Researcher: The target is RelE, a bacterial addiction module toxin. The site spans helices, strands and loops, mixing hydrophobic and charged side chains.

Target: MSLKLFRTKIFLKEYQKLSMNDQHYAKYVAYVTALLTNQPLPPEALDHPLKGNFQNYKEFHISGDLLVIYTIEENYLKLIRIGTHAQLFE

Starting nanobody: EVQLVESGGGLVQPGGSLRLSCAASGRTSDLLKMAWFRQAPGQEREFVAGIDLVVGRTLYADSVRGRFTNSRDNSKNTLYLQMNSLRAEDTAVYYCAAAEDYDNDELSEPEEYDYWGQGTLVTVSS

This is the structural model for those sequences.
Amino acid sequence: MSLKLFRTKIFLKEYQKLSMNDQHYAKYVAYVTALLTNQPLPPEALDHPLKGNFQNYKEFHISGDLLVIYTIEENYLKLIRIGTHAQLFE
Amino acid sequence: EVQLVESGGGLVQPGGSLRLSCAASGRTSDLLKMAWFRQAPGQEREFVAGIDLVVGRTLYADSVRGRFTNSRDNSKNTLYLQMNSLRAEDTAVYYCAAAEDYDNDELSEPEEYDYWGQGTLVTVSS
Repeated sequence: MSLKLFRTKIFLKEYQKLSMNDQHYAKYVAYVTALLTNQPLPPEALDHPLKGNFQNYKEFHISGDLLVIYTIEENYLKLIRIGTHAQLFE
Repeated sequence: EVQLVESGGGLVQPGGSLRLSCAASGRTSDLLKMAWFRQAPGQEREFVAGIDLVVGRTLYADSVRGRFTNSRDNSKNTLYLQMNSLRAEDTAVYYCAAAEDYDNDELSEPEEYDYWGQGTLVTVSS
């Protein structure tokens, strides 16, 4: 069973501003693929729920600073935000 | 398909406090940001306070910074506006607004909001 992909408008805009090197891009592809296919993320992705809400938002890390916020609902993997911690939380 | 209901408005003396509530119901899991706006008679609607529901970032209009505090009760899907040190110029109808998918993280632009409440009147009378 695999999920369908949905990306928010702000995710698309944030993604266009990124300049991932090949190693980060490979992790991005691998982690999104794992989520689409209901596979667990490796420990270094630091996959975890966002604190302070019940809306099932989670995040994983492509690098120590670069992260993706996502949710899974209605047979969709929804990619909500992408960026550095400072870009997203400040 | 989201409904927003404001409450807590009323008459208060200058220097007083009020707490506004905005209860969201319906398909609220798709909401990505919420805000308070206000409109005084004869004035354009102005931004008061906003919150990004994904990352928790808040923004306040300069005219209310330090006096008003936005907060959220996640268990009740309710946005609160604590208004302290109220002044006559805070007299307005206060509106709660919410938005789903957006192409920027701007909190202060009314055009970015899909859903609006009916408003609750706050009167600060000397």

Modeller: Numbering is sequential along each chain, not by an antibody scheme. Structures and binding changes alike are computed, not measured. Each mutant builds on the best design so far and is compared with it.

Researcher: The nanobody's Val55, in CDR2, rests against target Leu88 and Phe89. What does p.Val55Thr do?

Modeller: Predicted binding is about the same, so the start stays. Threonine keeps both contacts, probably because it shares valine's branched shape.

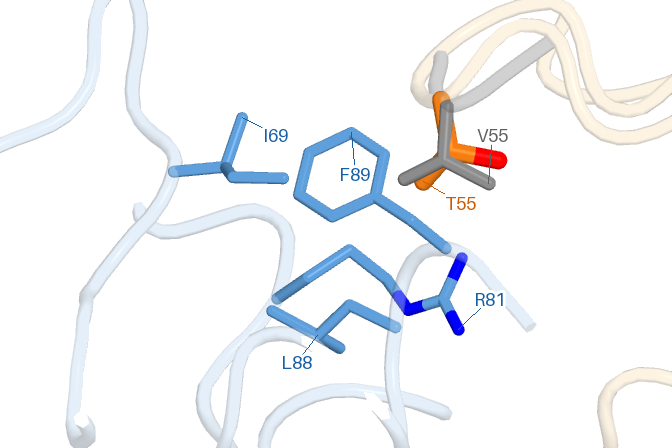
The p.Val55Thr swap (old side chain gray, new orange) beside target Leu88 and Phe89 (blue). In every panel, a dashed line is a polar contact in that particular model; the text follows the consensus of the predictions, so the two can differ.

Researcher: CDR2's Arg57 sits near another positive charge, target Arg81. What about p.Arg57Val?

Modeller: That mutant is a poorer predicted binder. Valine touches target Phe89 and removes the like-charge pairing, so these contacts don't explain the loss.

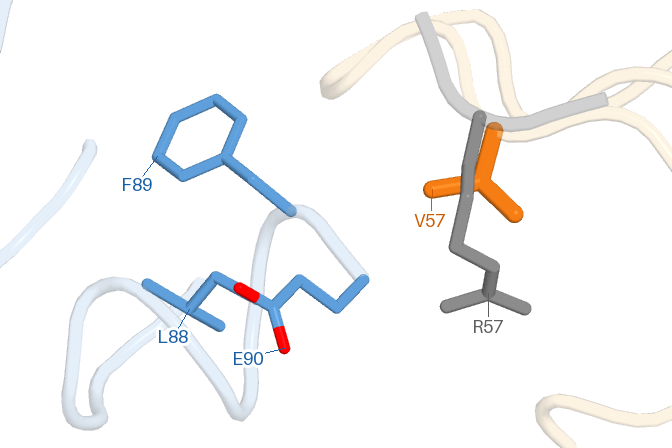
The p.Arg57Val swap with target Leu88, Phe89 and Glu90.

Researcher: CDR2's Val54 nestles against target Tyr57, Ile69 and Ile80. And p.Val54Leu?

Modeller: It is a poorer predicted binder. The nanobody shifts, and leucine meets target Phe54 and Tyr57 but neither isoleucine. The binder's Asp30 also loses its salt bridge to target Lys78. Leucine may be too long for this spot.

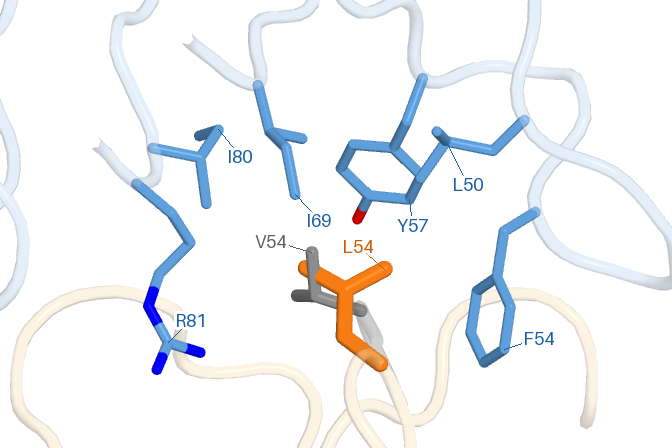
The p.Val54Leu swap with target Phe54, Tyr57, Ile69 and Ile80.

Researcher: Take p.Leu53Ser with p.Val55Leu, in CDR2. Leu53 grazes target Tyr57, while Val55 meets target Leu88 and Phe89.

Modeller: The pair gives a poorer predicted binder. Leu55 keeps valine's partners, and Ser53 brushes target Gln55 and Tyr57. The contacts show no clear cause, and neither swap can be singled out.

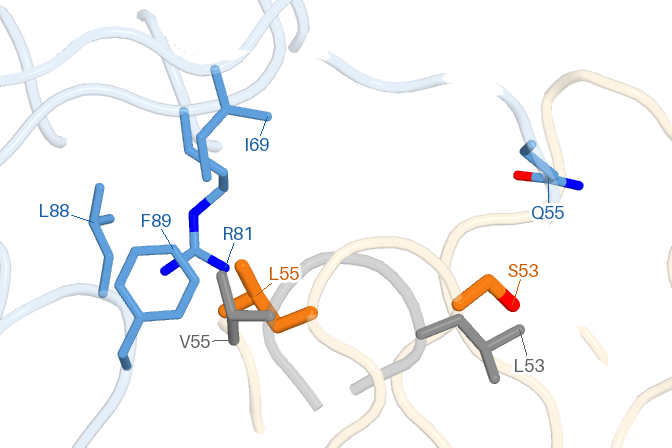
The p.Leu53Ser and p.Val55Leu swaps with target Gln55, Leu88 and Phe89.

Researcher: What if p.Val55Tyr puts a ring where valine meets target Leu88 and Phe89?

Modeller: The result is a far poorer predicted binder, with no reliable placement on the target. Tyrosine is probably too bulky.

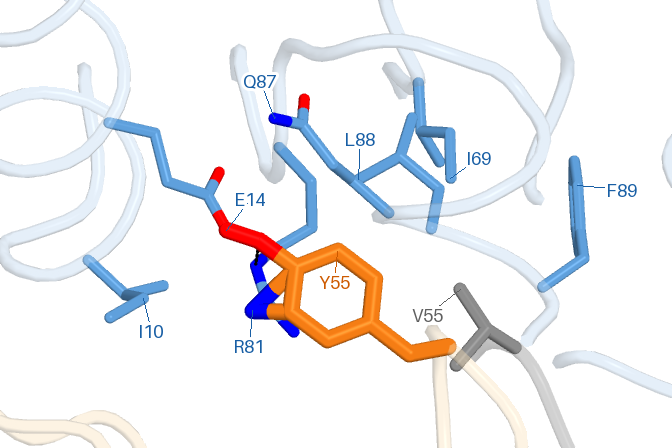
The p.Val55Tyr swap with target Ile69, Leu88 and Phe89.

Researcher: In CDR3, Asp103 lies against target Lys9, and Asn104 skims target Ile10 and Lys13. How do p.Asp103Glu and p.Asn104Asp fare together?

Modeller: The mutant is a comparable predicted binder, and we keep the start. The longer Glu103 reaches target Lys13 as well as Lys9, while Asp104 stays peripheral.

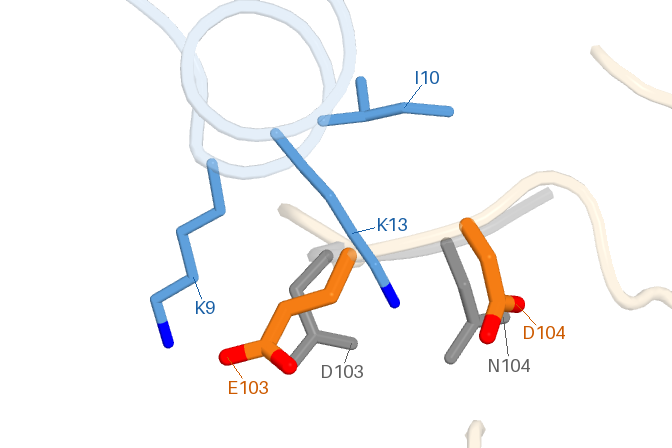
The p.Asp103Glu and p.Asn104Asp swaps with target Lys9, Ile10 and Lys13.

Researcher: CDR2's Asp52 forms a salt bridge with target Arg81. What follows from p.Asp52Gly?

Modeller: A much poorer predicted binder, whose position is uncertain. Glycine cannot pair with the arginine and may also loosen the loop.

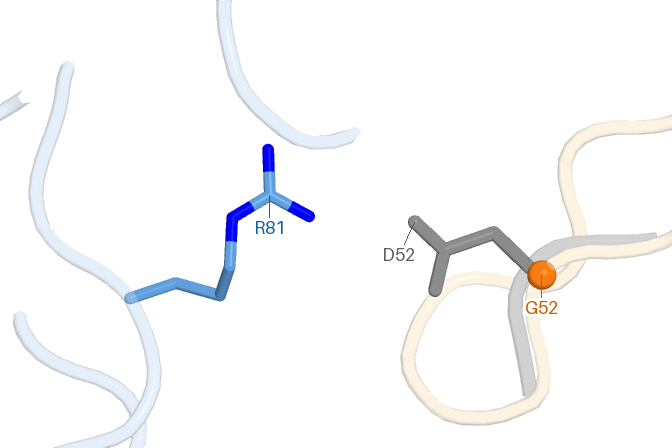
The p.Asp52Gly swap with target Arg81.

Researcher: Consider p.Val54Thr with p.Val55Glu. Val54 contacts target Tyr57, Ile69 and Ile80, and Val55 contacts target Leu88 and Phe89.

Modeller: This is a far poorer predicted binder, without a dependable pose. Polar groups plausibly suit that greasy surface badly, though either swap could be responsible.

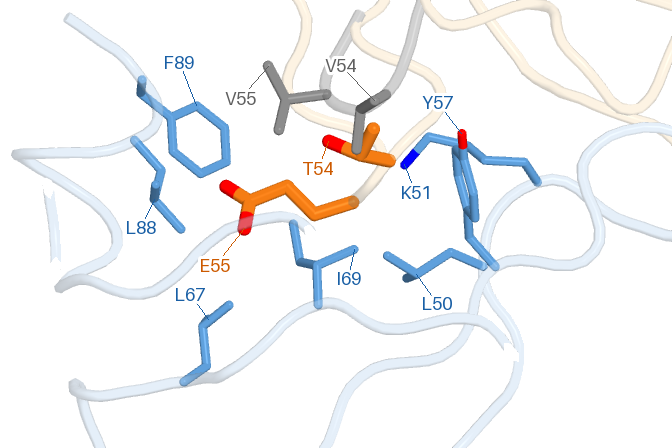
The p.Val54Thr and p.Val55Glu swaps with target Tyr57, Ile69, Leu88 and Phe89.

Researcher: Back at the binder's Arg57, near target Arg81, what does p.Arg57Met give?

Modeller: A much poorer predicted binder that cannot be placed with confidence. Both hydrophobic replacements lose ground, suggesting that arginine's charge or polarity helps despite its neighbour.

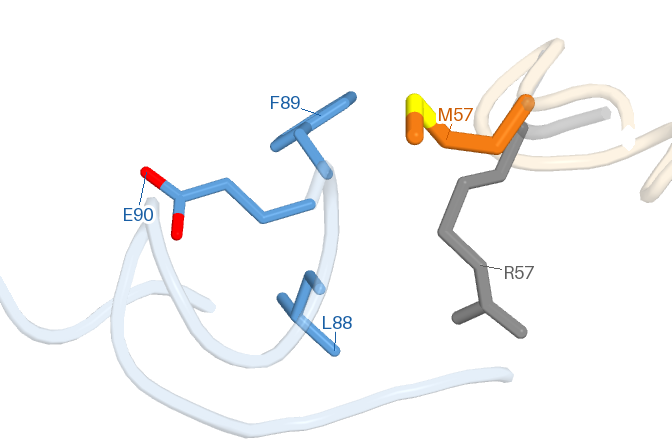
The p.Arg57Met mutant laid onto the earlier design's pose, with target Leu88, Phe89 and Glu90.

Researcher: CDR3's Tyr102 leans on target Ile10, and their backbones share a hydrogen bond. Asp105 only brushes target Ile10 and Arg81. What about p.Tyr102Phe with p.Asp105Glu?

Modeller: This mutant is a better predicted binder and becomes the best design so far. Phe102 preserves both interactions. Glu105 lies against target Ile10 and forms a salt bridge with target Lys17, though it nears target Glu14. Its extra reach may help, but the swaps aren't separated.

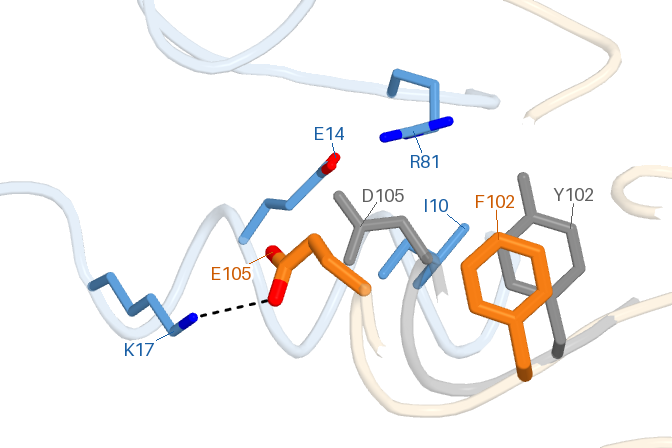
The p.Tyr102Phe and p.Asp105Glu swaps with target Ile10, Glu14 and Lys17.

Researcher: And p.Val55Gly, removing the side chain that touches target Leu88 and Phe89?

Modeller: It is a far poorer predicted binder, with no trustworthy pose. Glycine presumably leaves a gap against those hydrophobic residues.

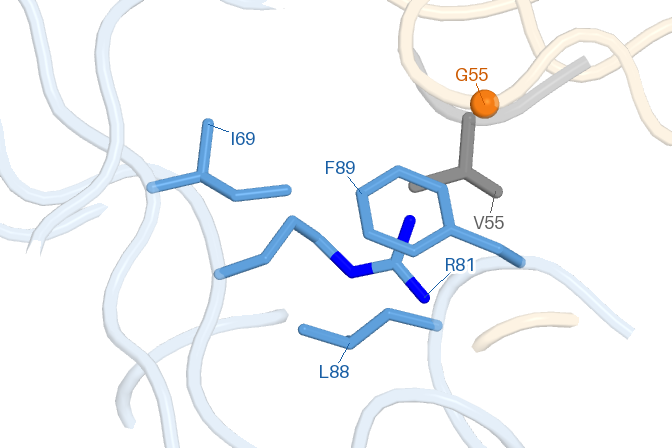
The p.Val55Gly swap with target Leu88 and Phe89.

Researcher: CDR1's Lys33 has no consistent contact with the target. Does p.Lys33Ile matter?

Modeller: It makes a better predicted binder and is carried forward. Isoleucine has no consistent contact either, but neighbouring Leu32 now meets target Ile80, among other shifts. The effect looks indirect, perhaps through loop shape or less positive charge facing a lysine-rich site.

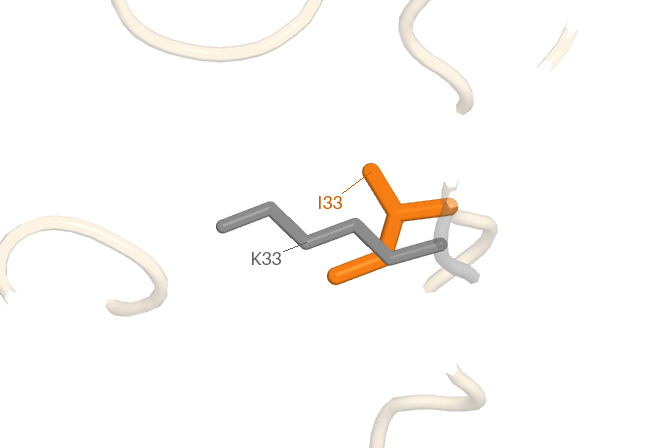
The p.Lys33Ile swap, with no target residue close enough to draw.

Researcher: Also in CDR1, Arg27 has a salt bridge to target Glu74, and Asp30 sits near the like-charged target Glu73. What of p.Arg27Tyr with p.Asp30His?

Modeller: It is a similar predicted binder, so neither swap is kept. His30 hydrogen-bonds to target Glu73, while Tyr27 finds no lasting partner. Gain and loss may cancel.

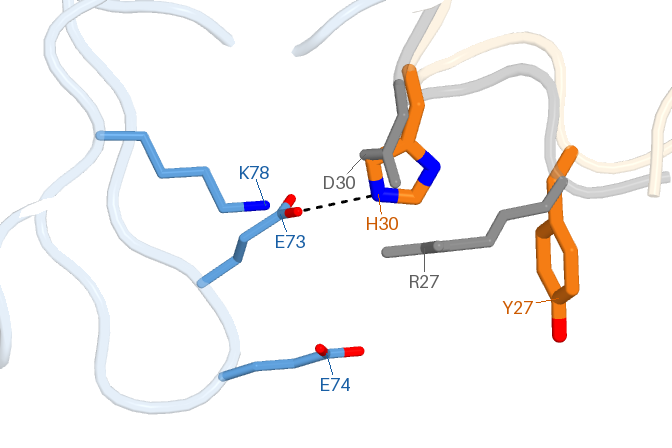
The p.Arg27Tyr and p.Asp30His swaps with target Glu73, Glu74 and Lys78.

Researcher: CDR3's Asp101 sits against target Thr8 and Lys9, hydrogen-bonding to the target backbone at Lys9 and Ile10. How does p.Asp101His do?

Modeller: We get a poorer predicted binder. Histidine touches target Phe6 and Lys9 without those bonds, and Phe102 loses its backbone bond to target Ile10. Aspartate seems to hold this stretch in place.

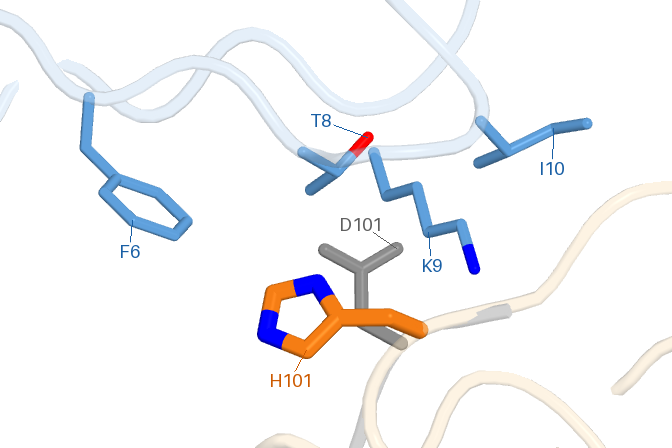
The p.Asp101His swap with target Phe6, Thr8, Lys9 and Ile10.

Researcher: What about something smaller, p.Asp101Ala, where aspartate meets target Thr8, Lys9 and Ile10?

Modeller: That is a far poorer predicted binder. Alanine hardly reaches target Lys9, and Leu32 parts from target Ile80. Since small size is no remedy, the carboxylate probably matters.

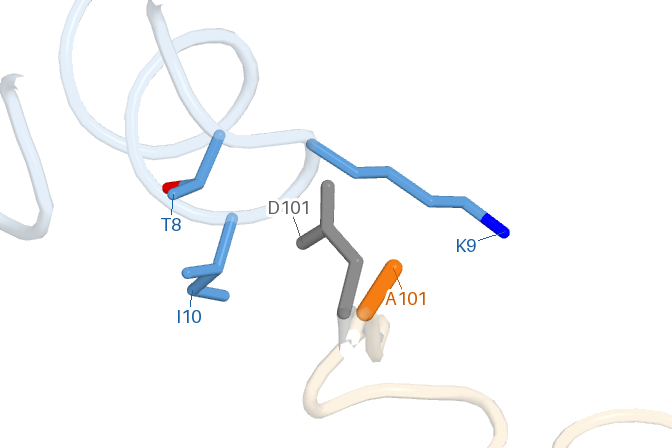
The p.Asp101Ala swap with target Thr8, Lys9 and Ile10.

Researcher: The binder's Asp103 now lies against target Lys13, forming a salt bridge. What does p.Asp103Glu do alone?

Modeller: It yields a better predicted binder, now the best design so far. Glu103 rests on target Lys9 and hydrogen-bonds to Lys13 through its backbone. The salt bridge goes, as do bonds from Arg57 to the target backbone, so the contacts don't fully explain the gain. The earlier neutral result involved a partner swap and a different background.

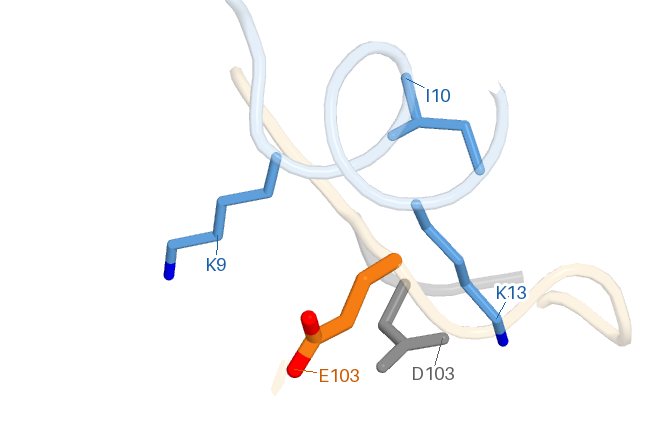
The p.Asp103Glu swap with target Lys9, Ile10 and Lys13.

Researcher: Now p.Ser29Gly with p.Asp101Trp. CDR1's Ser29 grazes target Gln55 and Tyr57, while Asp101 contacts target Thr8 and bonds to the backbone of target Lys9.

Modeller: The mutant is a much poorer predicted binder. Trp101 retains only target Thr8, Gly29 skims target Tyr57, and Phe102 and Glu103 lose their backbone bonds. Losing aspartate is the likely cause, given the other swaps there, though glycine may contribute.

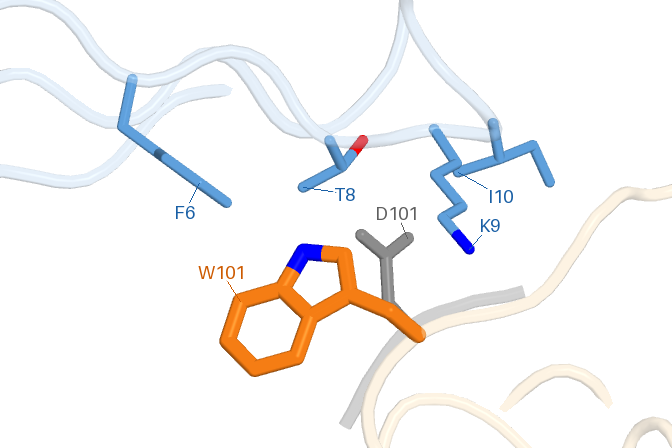
The p.Asp101Trp swap with target Phe6, Thr8, Lys9 and Ile10.

Researcher: CDR1's Leu31 lightly touches target Gln55 and Tyr57, and Phe102 has its side-chain contact and backbone bond with target Ile10. How about p.Leu31Tyr with p.Phe102Asp?

Modeller: Together they make a far poorer predicted binder. Tyr31 has no stable partner, Asp102 scarcely meets target Ile10, and Glu105 loses target Lys17. A charge probably suits the isoleucine poorly, but neither swap is isolated.

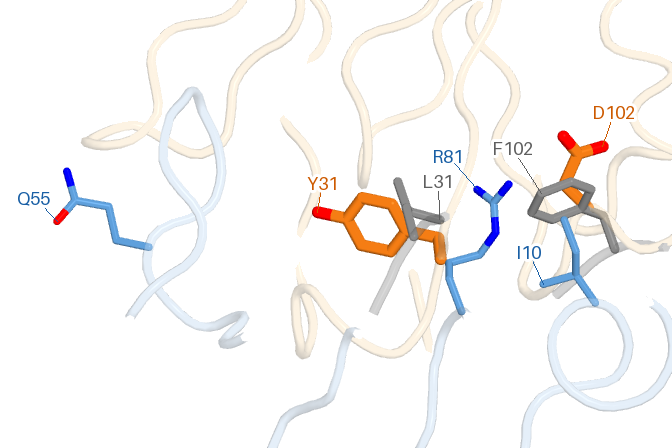
The p.Leu31Tyr and p.Phe102Asp swaps with target Ile10, Gln55 and Arg81.

Researcher: And p.Phe102Met with p.Glu105Arg, where Phe102 holds target Ile10 and Glu105 pairs with target Lys17?

Modeller: It is a poorer predicted binder. Met102 keeps both interactions with target Ile10. Arg105 trades target Lys17 for a salt bridge with target Glu14 and a bond to target Gln87's backbone, but approaches target Arg81. Repulsion may contribute, as may losing the ring.

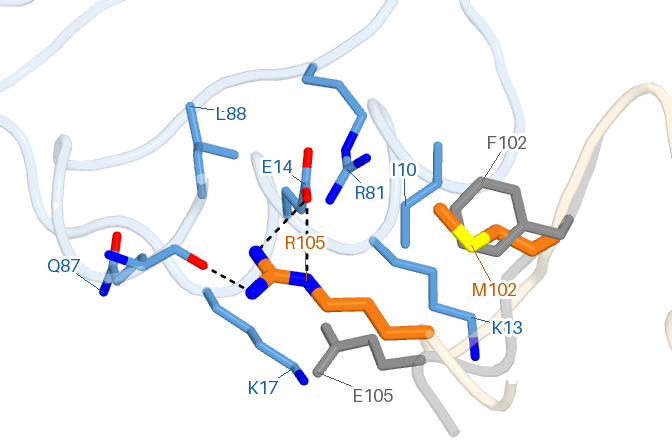
The p.Phe102Met and p.Glu105Arg swaps with target Ile10, Glu14, Lys17 and Arg81.

Researcher: Which design is best overall?

Modeller: The one carrying p.Lys33Ile, p.Tyr102Phe, p.Asp103Glu and p.Asp105Glu. It is a far better predicted binder than the start, with a confidently modelled interface.

Final nanobody: EVQLVESGGGLVQPGGSLRLSCAASGRTSDLLIMAWFRQAPGQEREFVAGIDLVVGRTLYADSVRGRFTNSRDNSKNTLYLQMNSLRAEDTAVYYCAAAEDFENEELSEPEEYDYWGQGTLVTVSS

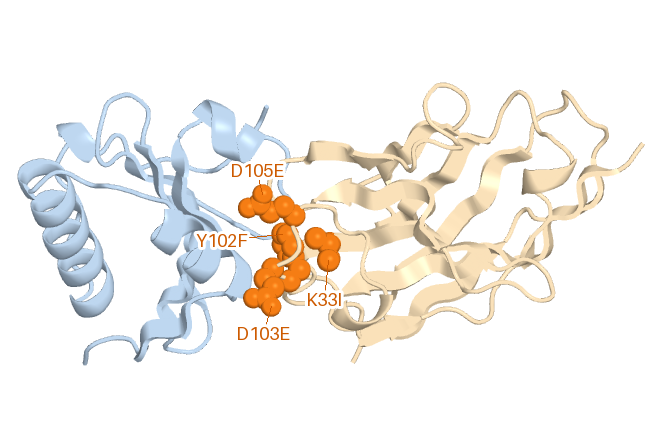
The final complex, with the target pale blue, the binder pale orange and side chains that differ from the start as orange spheres.

Researcher: So what does this target want from a binder?

Modeller: In CDR2, the predictions favor compact, branched Val54 and Val55 against target Tyr57, Ile69, Ile80, Leu88 and Phe89, with threonine tolerated at 55. They favor Asp52 opposite target Arg81, and keeping Arg57. In CDR1, they prefer isoleucine to lysine at 33, with Leu32 meeting target Ile80.

In CDR3, they favor Asp101 at the backbone of target Lys9, an aromatic residue at 102 against target Ile10, and glutamates at 103 and 105 along target Lys9, Lys13 and Lys17.

They argue against replacing Asp52 or Asp101, leucine at 54, tyrosine or glycine at 55, and hydrophobic residues at 57. Less certainly, since these come from paired swaps, they discourage negative charge at 55 or 102 and positive charge at 105.